A glutamate in a surface loop of glutathione S-transferase, the target, sits beneath two heavy-chain loops of the antibody Fv studied here. All structures and outcomes below come from computer prediction, and real binding may differ.

Target: MSSSSTSGSAEPAAAVRVLGSWTSPFVMRVVVALKLKGVEEYELLQETRGKKSELLLRSNPVHKKIPVLLHHGKPLAESLIIVEYIDEVWPASDGAPAILPRDPYCRAVERFWAQYIDDKFPRGTRVLRGTVAGEEPWLKCPPL

Starting Fv: VH: QVQLQESGAEVMKPGASVKISCKATGYISNNRVIEWMKQRPGGGLEYIGEISINSGYTYYNEKFKGKATFTADTSSNTAYMQLSSLTSEDSAVYYCARLVGQRFYWGQGTTLTVSS VL: DIELTQSPATLSVTPGDSVSLSCRASQSVDNVLHWYQQKSHEPPRLLIKYANQLESGIPSRFSGSGSGTDFTLSINSVETEDFGMYFCGQRLVAPFTFGGGTKLEIK

Computed backbone of the complex, before any changes:
């Protein structure tokens, strides 16, 4: 098959694959999202510390970082973006809860705090400090 | 406990079609993918392709397009592979397999014999 | 498709010998190469994943090495239950492919 650009790489397996490392908190964010959705049939492709695989460089050429989600062979980078994708692909159902709230405002507020935590707590020392809500009281999902 | 149960051995004539089943039991997943492999006597394994039981998404190794067709029954957690226009080259053991929790589980294999 | 070439095709040894089996890929598979054992009338069993990671429950006499295109499965002090077929398989690029196998048999 000589179709160019995209279909030239045969669509990969239906399996969900994650380029990552068990020691990365960003990768664990993706893994936890998959587990919350009951998606246990995924393959974690281990990246070696200090050496980036050819697949990683091909799948995330801009930032060259893990995690990368490969779904139907299409790569997606950035852990928070990946989590939102997972939330949309496997929407809330019996025993598979929504990760982000459905209300647009609450959804935006949740995304704000996730980005804030990433900005303020780089490198795996992340603490989602819902219990420290008092430190950030001015932006909340008020209707509730 | 994850288990894969394949249908029993088949003896078929050239030109016929056969449908092999693979029932998954154990952990229920929202992305139940069944992979299929072929192994001829004394030979290595060949990856045929895969199907997601949940979504119906399929991938076929180009070598097997037109030979193998995957279907699934979500309610019974069963994947099917139909092999068409059988020839002696299709005589093999066919395995289904499933990845769960970073572990790979195999069915017991279905032996297909095509003889004239 | 990525071809995996295994050598030797057959390896005849006495229990207690140490052996090495080779798998060569036609292009780099990074470390996404796995080793399987298969005994007569059984499905394959995963031994080593990602070139060098021993699967849970597999004896420590099995080990793997290599990356890129050249990989080795080593069995230190072969035991009688180790005789059978050994395959390598790559899962970096679909279609996933397997080597032709090495038969480990008693001398």
């Amino acid at each position: 098959m000589s179709s160019s650009s995209t279909s030239g790489s045969a669509e990969p397996a239906a399996a969900v694959r994650v380029l990552g490392s068990w020691t990365s908190p960003f990768v664990m964010r993706v893994v936890v999202a998959l587990k919350l959705k009951g998606v246990e049939e995924y393959e974690l492709l281990q990246e070696t510390r200090g050496k980036k695989s050819e697949l990683l460089l091909r799948s995330n050429p801009v930032h060259k970082k893990i995690p990368v989600l490969l779904h139907h062979g299409k790569p997606l980078a950035e852990s928070l973006i990946i989590v939102e994708y997972i939330d949309e692909v496997w929407p809330a159902s019996d025993g598979a809860p929504a990760i982000l709230p459905r209300d647009p405002y609450c959804r935006a507020v949740e995304r704000f705090w996730a980005q804030y935590i990433d900005d303020k707590f780089p490198r795996g020392t992340r603490v989602l400090r819902g219990t420290v809500a008092g430190e950030e009281p001015w932006l909340k999902c008020p209707p509730l | 406990q994850v288990q894969l149960q394949e249908s029993g051995a088949e003896v078929m004539k050239p030109g016929a079609s056969v449908k092999i089943s693979c029932k998954a039991t154990g952990y229920i997943s929202n992305n139940r993918v069944i992979e299929w492999m072929k192994q001829r006597p004394g030979g290595g394994l060949e990856y045929i392709g895969e199907i997601s039981i949940n979504s119906g998404y399929t991938y076929y190794n180009e070598k097997f397009k037109g030979k193998a067709t995957f279907t699934a029954d979500t309610s019974s957690n069963t994947a099917y592979m139909q092999l068409s226009s059988l020839t002696s080259e299709d005589s093999a053991v066919y395995y289904c397999a499933r990845l769960v929790g970073q572990r790979f589980y195999w069915g017991q294999g279905t032996t297909l014999t095509v003889s004239s | 498709d990525i071809e995996l070439t295994q050598s030797p095709a057959t390896l005849s040894v006495t229990p207690g010998d140490s052996v090495s089996l080779s798998c060569r890929a036609s292009q780099s598979v990074d470390n996404v190469l796995h080793w399987y054992q298969q005994k007569s009338h059984e499905p394959p069993r995963l031994l080593i994943k990602y070139a060098n990671q021993l699967e849970s429950g597999i004896p420590s006499r099995f080990s793997g090495s290599g990356s890129g295109t050249d990989f080795t499965l080593s069995i230190n002090s072969v035991e009688t239950e180790d005789f059978g077929m050994y395959f390598c398989g790559q899962r970096l690029v679909a279609p996933f492919t397997f080597g032709g196998g090495t038969k480990l048999e008693i001398k």

Numbering is sequential along each chain. Binder residues are marked VH or VL, and unmarked residues, such as that glutamate, Glu41, are the target's. Each round mutates the parent, the best design so far.

## Round 1: VL 32, 93 and 94

Problem: Is mutating VL valine 32 to asparagine, valine 93 to glutamate and alanine 94 to glycine predicted to enhance binding?

Solution: Yes, and this variant becomes the parent. In CDR-L3, VL Glu93 forms a salt bridge with Arg58, where valine had no steady contact. VL Gly94 loosens the packing on Pro12, and VL Asn32 in CDR-L1 only grazes Leu45. The new charge pair plausibly helps, but no mutation is tested alone.

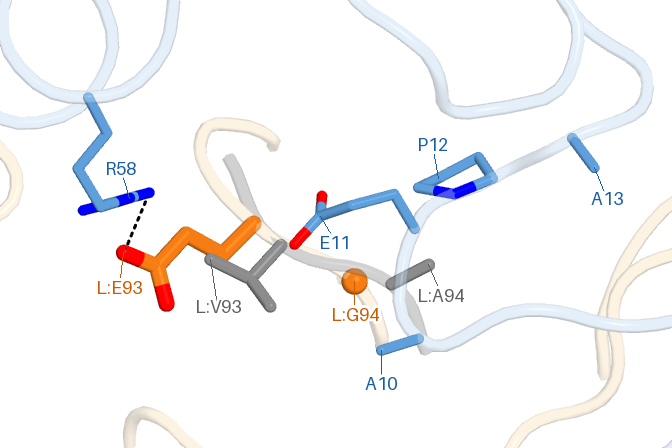
VL alanine 94 to glycine and valine 93 to glutamate near Pro12 and Arg58, with old side chains gray, new ones orange and target residues blue. The close-ups each come from a single predicted structure, whose polar contacts are dashed; the text follows the consensus of the predictions, so the two can differ.

## Round 2: VH 32

Problem: With VH arginine 32 to leucine, is predicted binding stronger or weaker?

Solution: Stronger, so the leucine is kept. In CDR-H1, arginine packs on Glu41, whereas leucine hardly reaches it. Nearby, VH Ser29 trades its hydrogen bond to the Gly38 backbone for one to Glu41, while VH Asn30 and Asn31 settle against Gly38 and Val39. The benefit may come from how the whole loop sits.

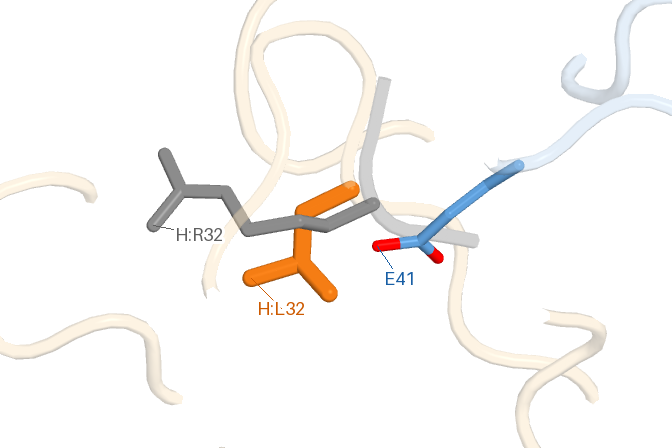
VH arginine 32 to leucine, beside Glu41.

## Round 3: VL 91

Problem: Does VL arginine 91 to lysine leave the target more firmly bound in the prediction?

Solution: No, far less firmly, and the parent stays. This CDR-L3 arginine packs on and salt-bridges Glu43, while its backbone hydrogen-bonds to Arg17. With lysine, the complex cannot be placed reliably. Positive charge alone seems insufficient, perhaps because lysine lacks arginine's reach and flat guanidinium group.

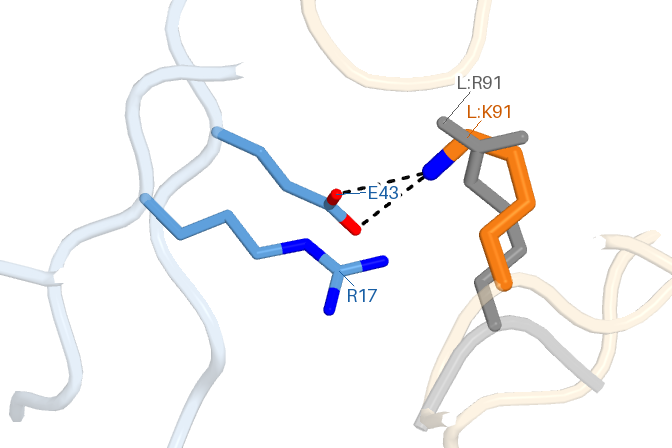
VL arginine 91 to lysine, with Arg17 and Glu43.

## Round 4: VH 27

Problem: Is VH tyrosine 27 to arginine expected to bind better than the parent, worse or the same?

Solution: Worse, so it is dropped. The CDR-H1 tyrosine lies against Glu40, but arginine only brushes Glu40 and Glu41, forming no salt bridge. The ring's packing appears more useful here than an opposite charge.

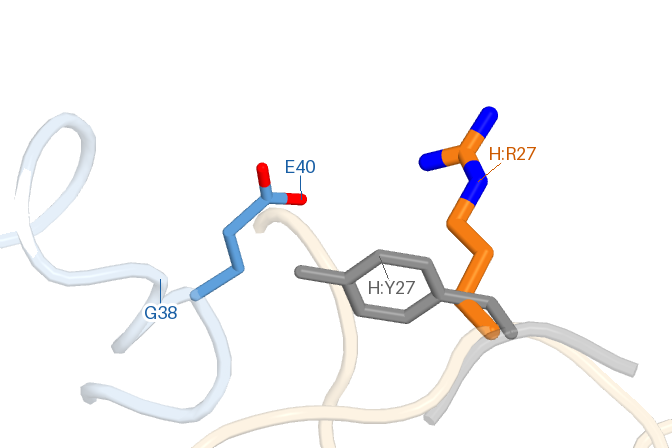
VH tyrosine 27 to arginine, near Gly38 and Glu40.

## Round 5: VH 57

Problem: How does VH tyrosine 57 to phenylalanine rank against the parent in predicted binding?

Solution: About level, and tyrosine stays. Either ring packs on His72 from CDR-H2, which suggests that the hydroxyl adds little.

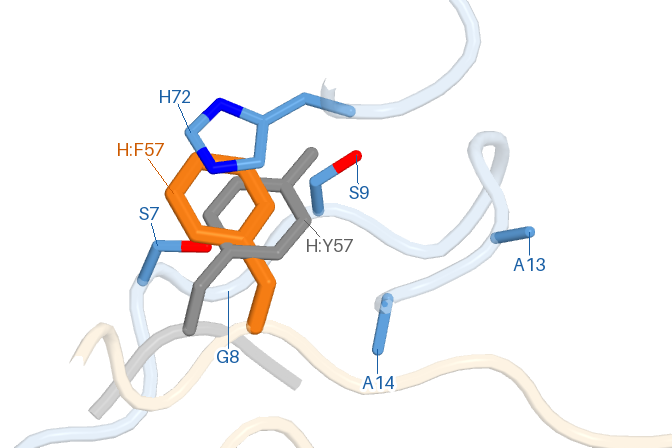
VH tyrosine 57 to phenylalanine, with Ala13, Ala14 and His72.

## Round 6: VH 52

Problem: Is VH serine 52 to aspartate expected to enhance binding?

Solution: No, it reduces predicted binding and is discarded. The CDR-H2 serine fits against Ala14, a contact that aspartate largely gives up. VL Asn31 and Gln53 also lose their hydrogen bonds to Gln46. A carboxylate probably sits poorly beside alanine's nonpolar methyl group.

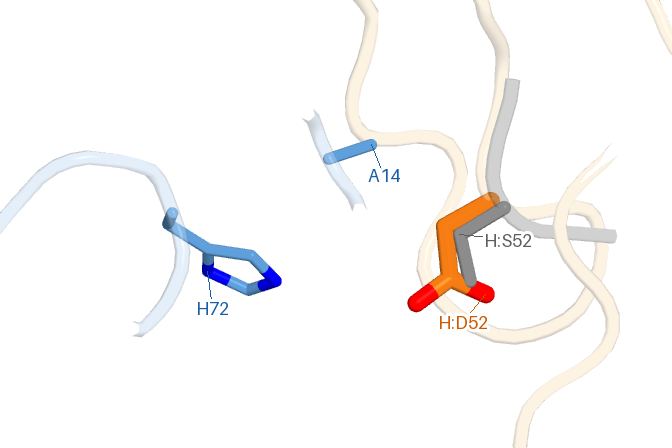
VH serine 52 to aspartate, near Ala14 and His72.

## Round 7: VH 27, VL 30 and 94

Problem: With VH tyrosine 27 to glycine, VL aspartate 30 to glutamate and VL glycine 94 to serine, is modelled binding stronger or weaker?

Solution: Weaker, and the parent stands. VH Gly27 has no ring to lay on Glu40. In CDR-L1, VL Glu30 keeps its contacts with Ser53 and the Glu54 backbone but approaches the like-charged Glu47. VL Ser94 gains packing on Pro12. Lost packing and repulsion could each contribute to the decline.

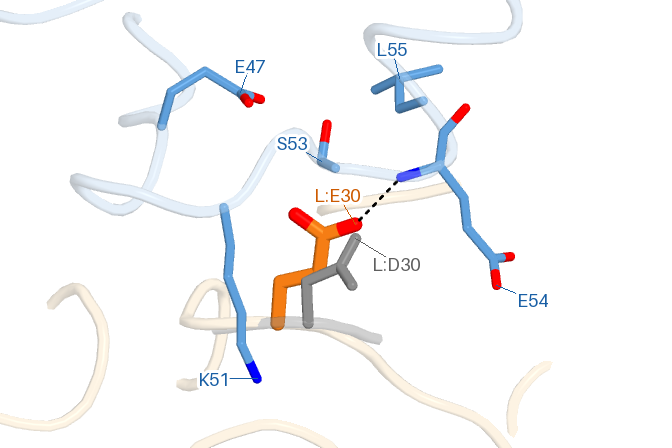
VL aspartate 30 to glutamate, among Glu47, Ser53 and Glu54.

## Round 8: VH 55, 57 and 59

Problem: Is the target predicted to be held more firmly after mutating VH serine 55 to leucine, tyrosine 57 to tryptophan and tyrosine 59 to lysine?

Solution: No, much less firmly, so all are dropped. Within CDR-H2, VH Leu55 finds no lasting contact, while VH Trp57 keeps His72 and adds Ala14. VH Lys59 gives up tyrosine's packing on Glu11 and Pro12. Losing that ring may be costly, though its effect is not isolated.

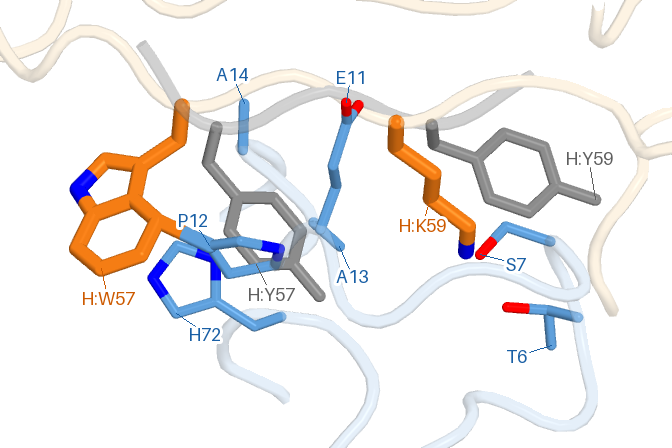
VH tyrosine 57 to tryptophan and tyrosine 59 to lysine, with Glu11, Pro12, Ala14 and His72.

## Round 9: VH 32

Problem: Is predicted binding better, worse or the same with VH leucine 32 to glycine?

Solution: Worse, so leucine remains. Both residues only skim Glu41, so direct contact does not explain the difference. With glycine, VH Asn30 and Asn31 lose their packing on Gly38 and Glu41. Leucine may support CDR-H1 in a shape that neither arginine nor flexible glycine favors.

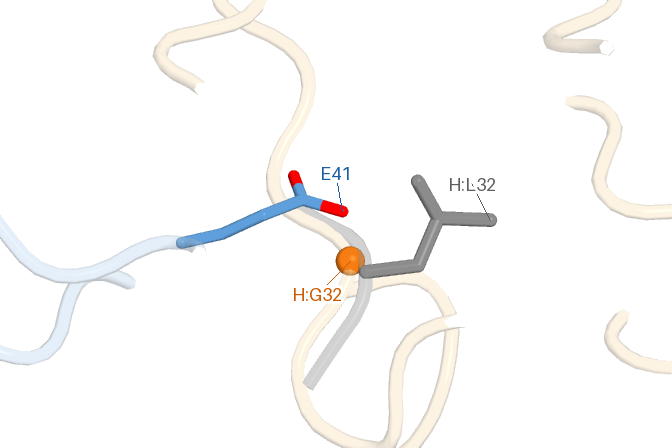
VH leucine 32 to glycine, beside Glu41.

## Round 10: VH 29, 57 and 102

Problem: Where does predicted binding rank after mutating VH serine 29 to histidine, tyrosine 57 to leucine and glutamine 102 to lysine?

Solution: Far below the parent, which is retained. In the parent, VH Ser29 hydrogen-bonds to Glu41 and VH Tyr57 rests on His72. VH Gln102, in CDR-H3, packs on Trp22 and hydrogen-bonds to the backbone of Tyr42 and Leu44. The variant yields no dependable arrangement, so the loss cannot be traced to any one change.

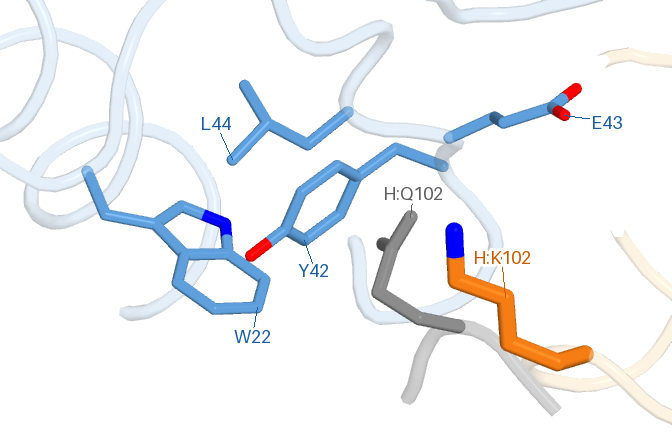
VH glutamine 102 to lysine, with Trp22, Tyr42 and Leu44.

## Round 11: VL 96

Problem: Does VL phenylalanine 96 to tyrosine enhance predicted binding?

Solution: Yes, and it is carried forward. The CDR-L3 ring stays on Pro12 but no longer packs on Arg17. Hydrogen bonds appear elsewhere, joining VH Asn30 to Trp90, VH Tyr59 to Ser9 and VH Gly101 to Glu40. The added hydroxyl shows no bond to the target, so the gain may be indirect.

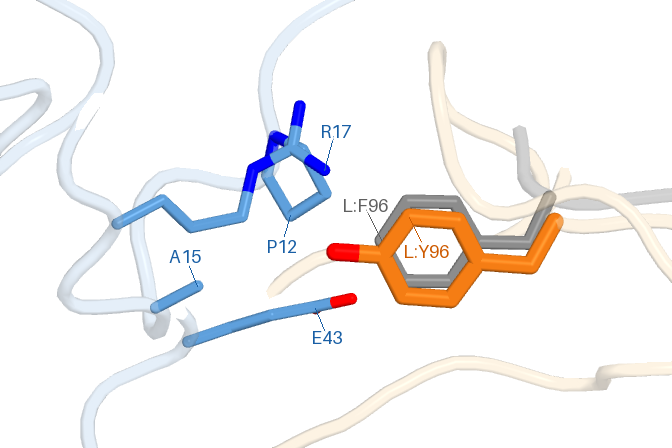
VL phenylalanine 96 to tyrosine, near Pro12 and Arg17.

## Round 12: VH 55, 100 and 101

Problem: With VH serine 55 to aspartate, valine 100 to leucine and glycine 101 to lysine, is expected binding stronger or weaker?

Solution: Stronger, making this the new parent. VH Asp55 hydrogen-bonds to His72, where serine had no stable partner. In CDR-H3, VH Leu100 covers Glu40 as well as Glu41, and VH Lys101 adds packing on Glu40 while keeping the backbone hydrogen bond. VH Tyr27 and Asn31 also gain hydrogen bonds to Glu40. Enclosing this glutamate may help, but the mutations share the credit.

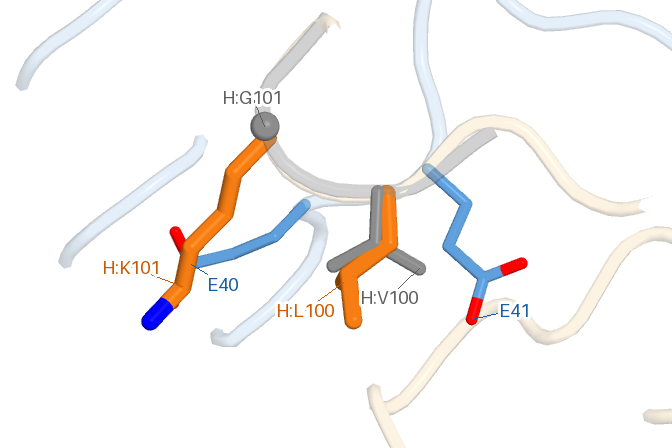
VH valine 100 to leucine and glycine 101 to lysine, with Glu40 and Glu41.

## Round 13: VH 58

Problem: In the model, does VH threonine 58 to serine hold the target more firmly?

Solution: No, about as firmly, and threonine stays. Both CDR-H2 residues make only glancing contact around Ala13 and Ala14, so threonine's methyl group seems to matter little.

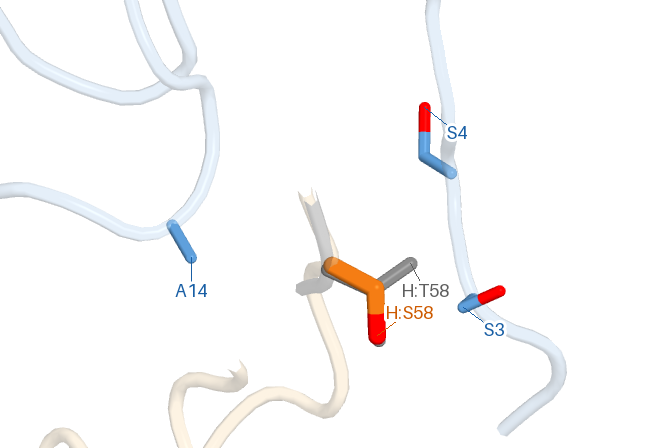
VH threonine 58 to serine, with Ser3, Ser4 and Ala14.

## Round 14: VH 29 and 50, VL 96

Problem: Is predicted binding better, worse or the same with VH serine 29 to proline, VH glutamate 50 to asparagine and VL tyrosine 96 to lysine?

Solution: Much worse, and the parent is kept. VH Pro29 cannot make serine's hydrogen bond to Glu41. In CDR-H2, VH Asn50 loses the packing on Ala14 and the bond to the Ala15 backbone. VL Lys96 leaves Pro12 for a salt bridge with Glu43, but the Fv shifts, bringing VH Glu35 near that same negative charge. The new bridge apparently cannot offset these combined changes.

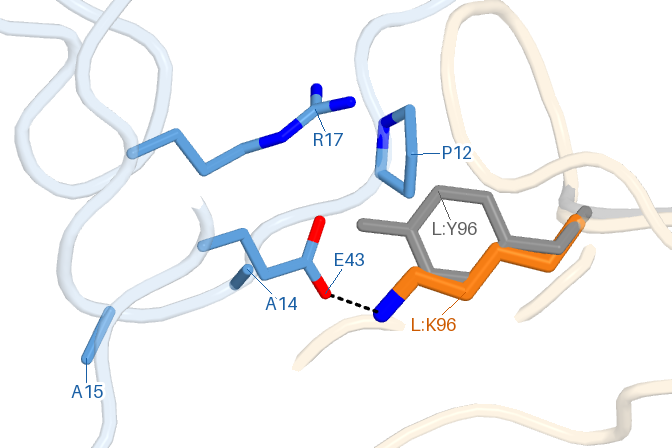
VL tyrosine 96 to lysine, with Pro12, Arg17 and Glu43.

## What the predictions favor

The best design comes from round 12 and carries the mutations of rounds 1, 2, 11 and 12. It is predicted to bind far better than the start, with a confidently modelled interface.

Final Fv: VH: QVQLQESGAEVMKPGASVKISCKATGYISNNLVIEWMKQRPGGGLEYIGEISINDGYTYYNEKFKGKATFTADTSSNTAYMQLSSLTSEDSAVYYCARLLKQRFYWGQGTTLTVSS VL: DIELTQSPATLSVTPGDSVSLSCRASQSVDNNLHWYQQKSHEPPRLLIKYANQLESGIPSRFSGSGSGTDFTLSINSVETEDFGMYFCGQRLEGPYTFGGGTKLEIK

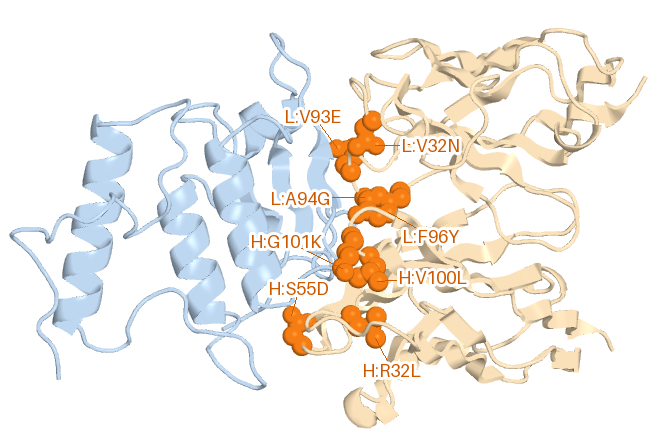
The final complex, with the target pale blue, the binder pale orange and side chains that differ from the start as orange spheres.

The acidic stretch of Glu40, Glu41 and Glu43 is central to the site. The predictions favor arginine at VL 91 to pair with Glu43, tyrosine at VH 27 against Glu40, and leucine at VH 32 behind the contact loop. The best design also has VH Ser29 and Arg98 engaging Glu41, VH Leu100 and Lys101 covering Glu40, and VH Gln102 bonding to the target's backbone, though none is tested singly.

Around Pro12, Ala14 and His72, the predictions favor tyrosine at VL 96, a small neutral residue at VH 52 and either tyrosine or phenylalanine at VH 57. Acidic VL Glu93 and VH Asp55, facing Arg58 and His72, belong to favorable combinations.

The changes to avoid are lysine at VL 91, arginine at VH 27, arginine or glycine at VH 32, and aspartate at VH 52. Combinations that remove the ring of VH Tyr59 or the hydroxyl of VH Ser29, or bring an acid toward Glu47, are also predicted to bind worse.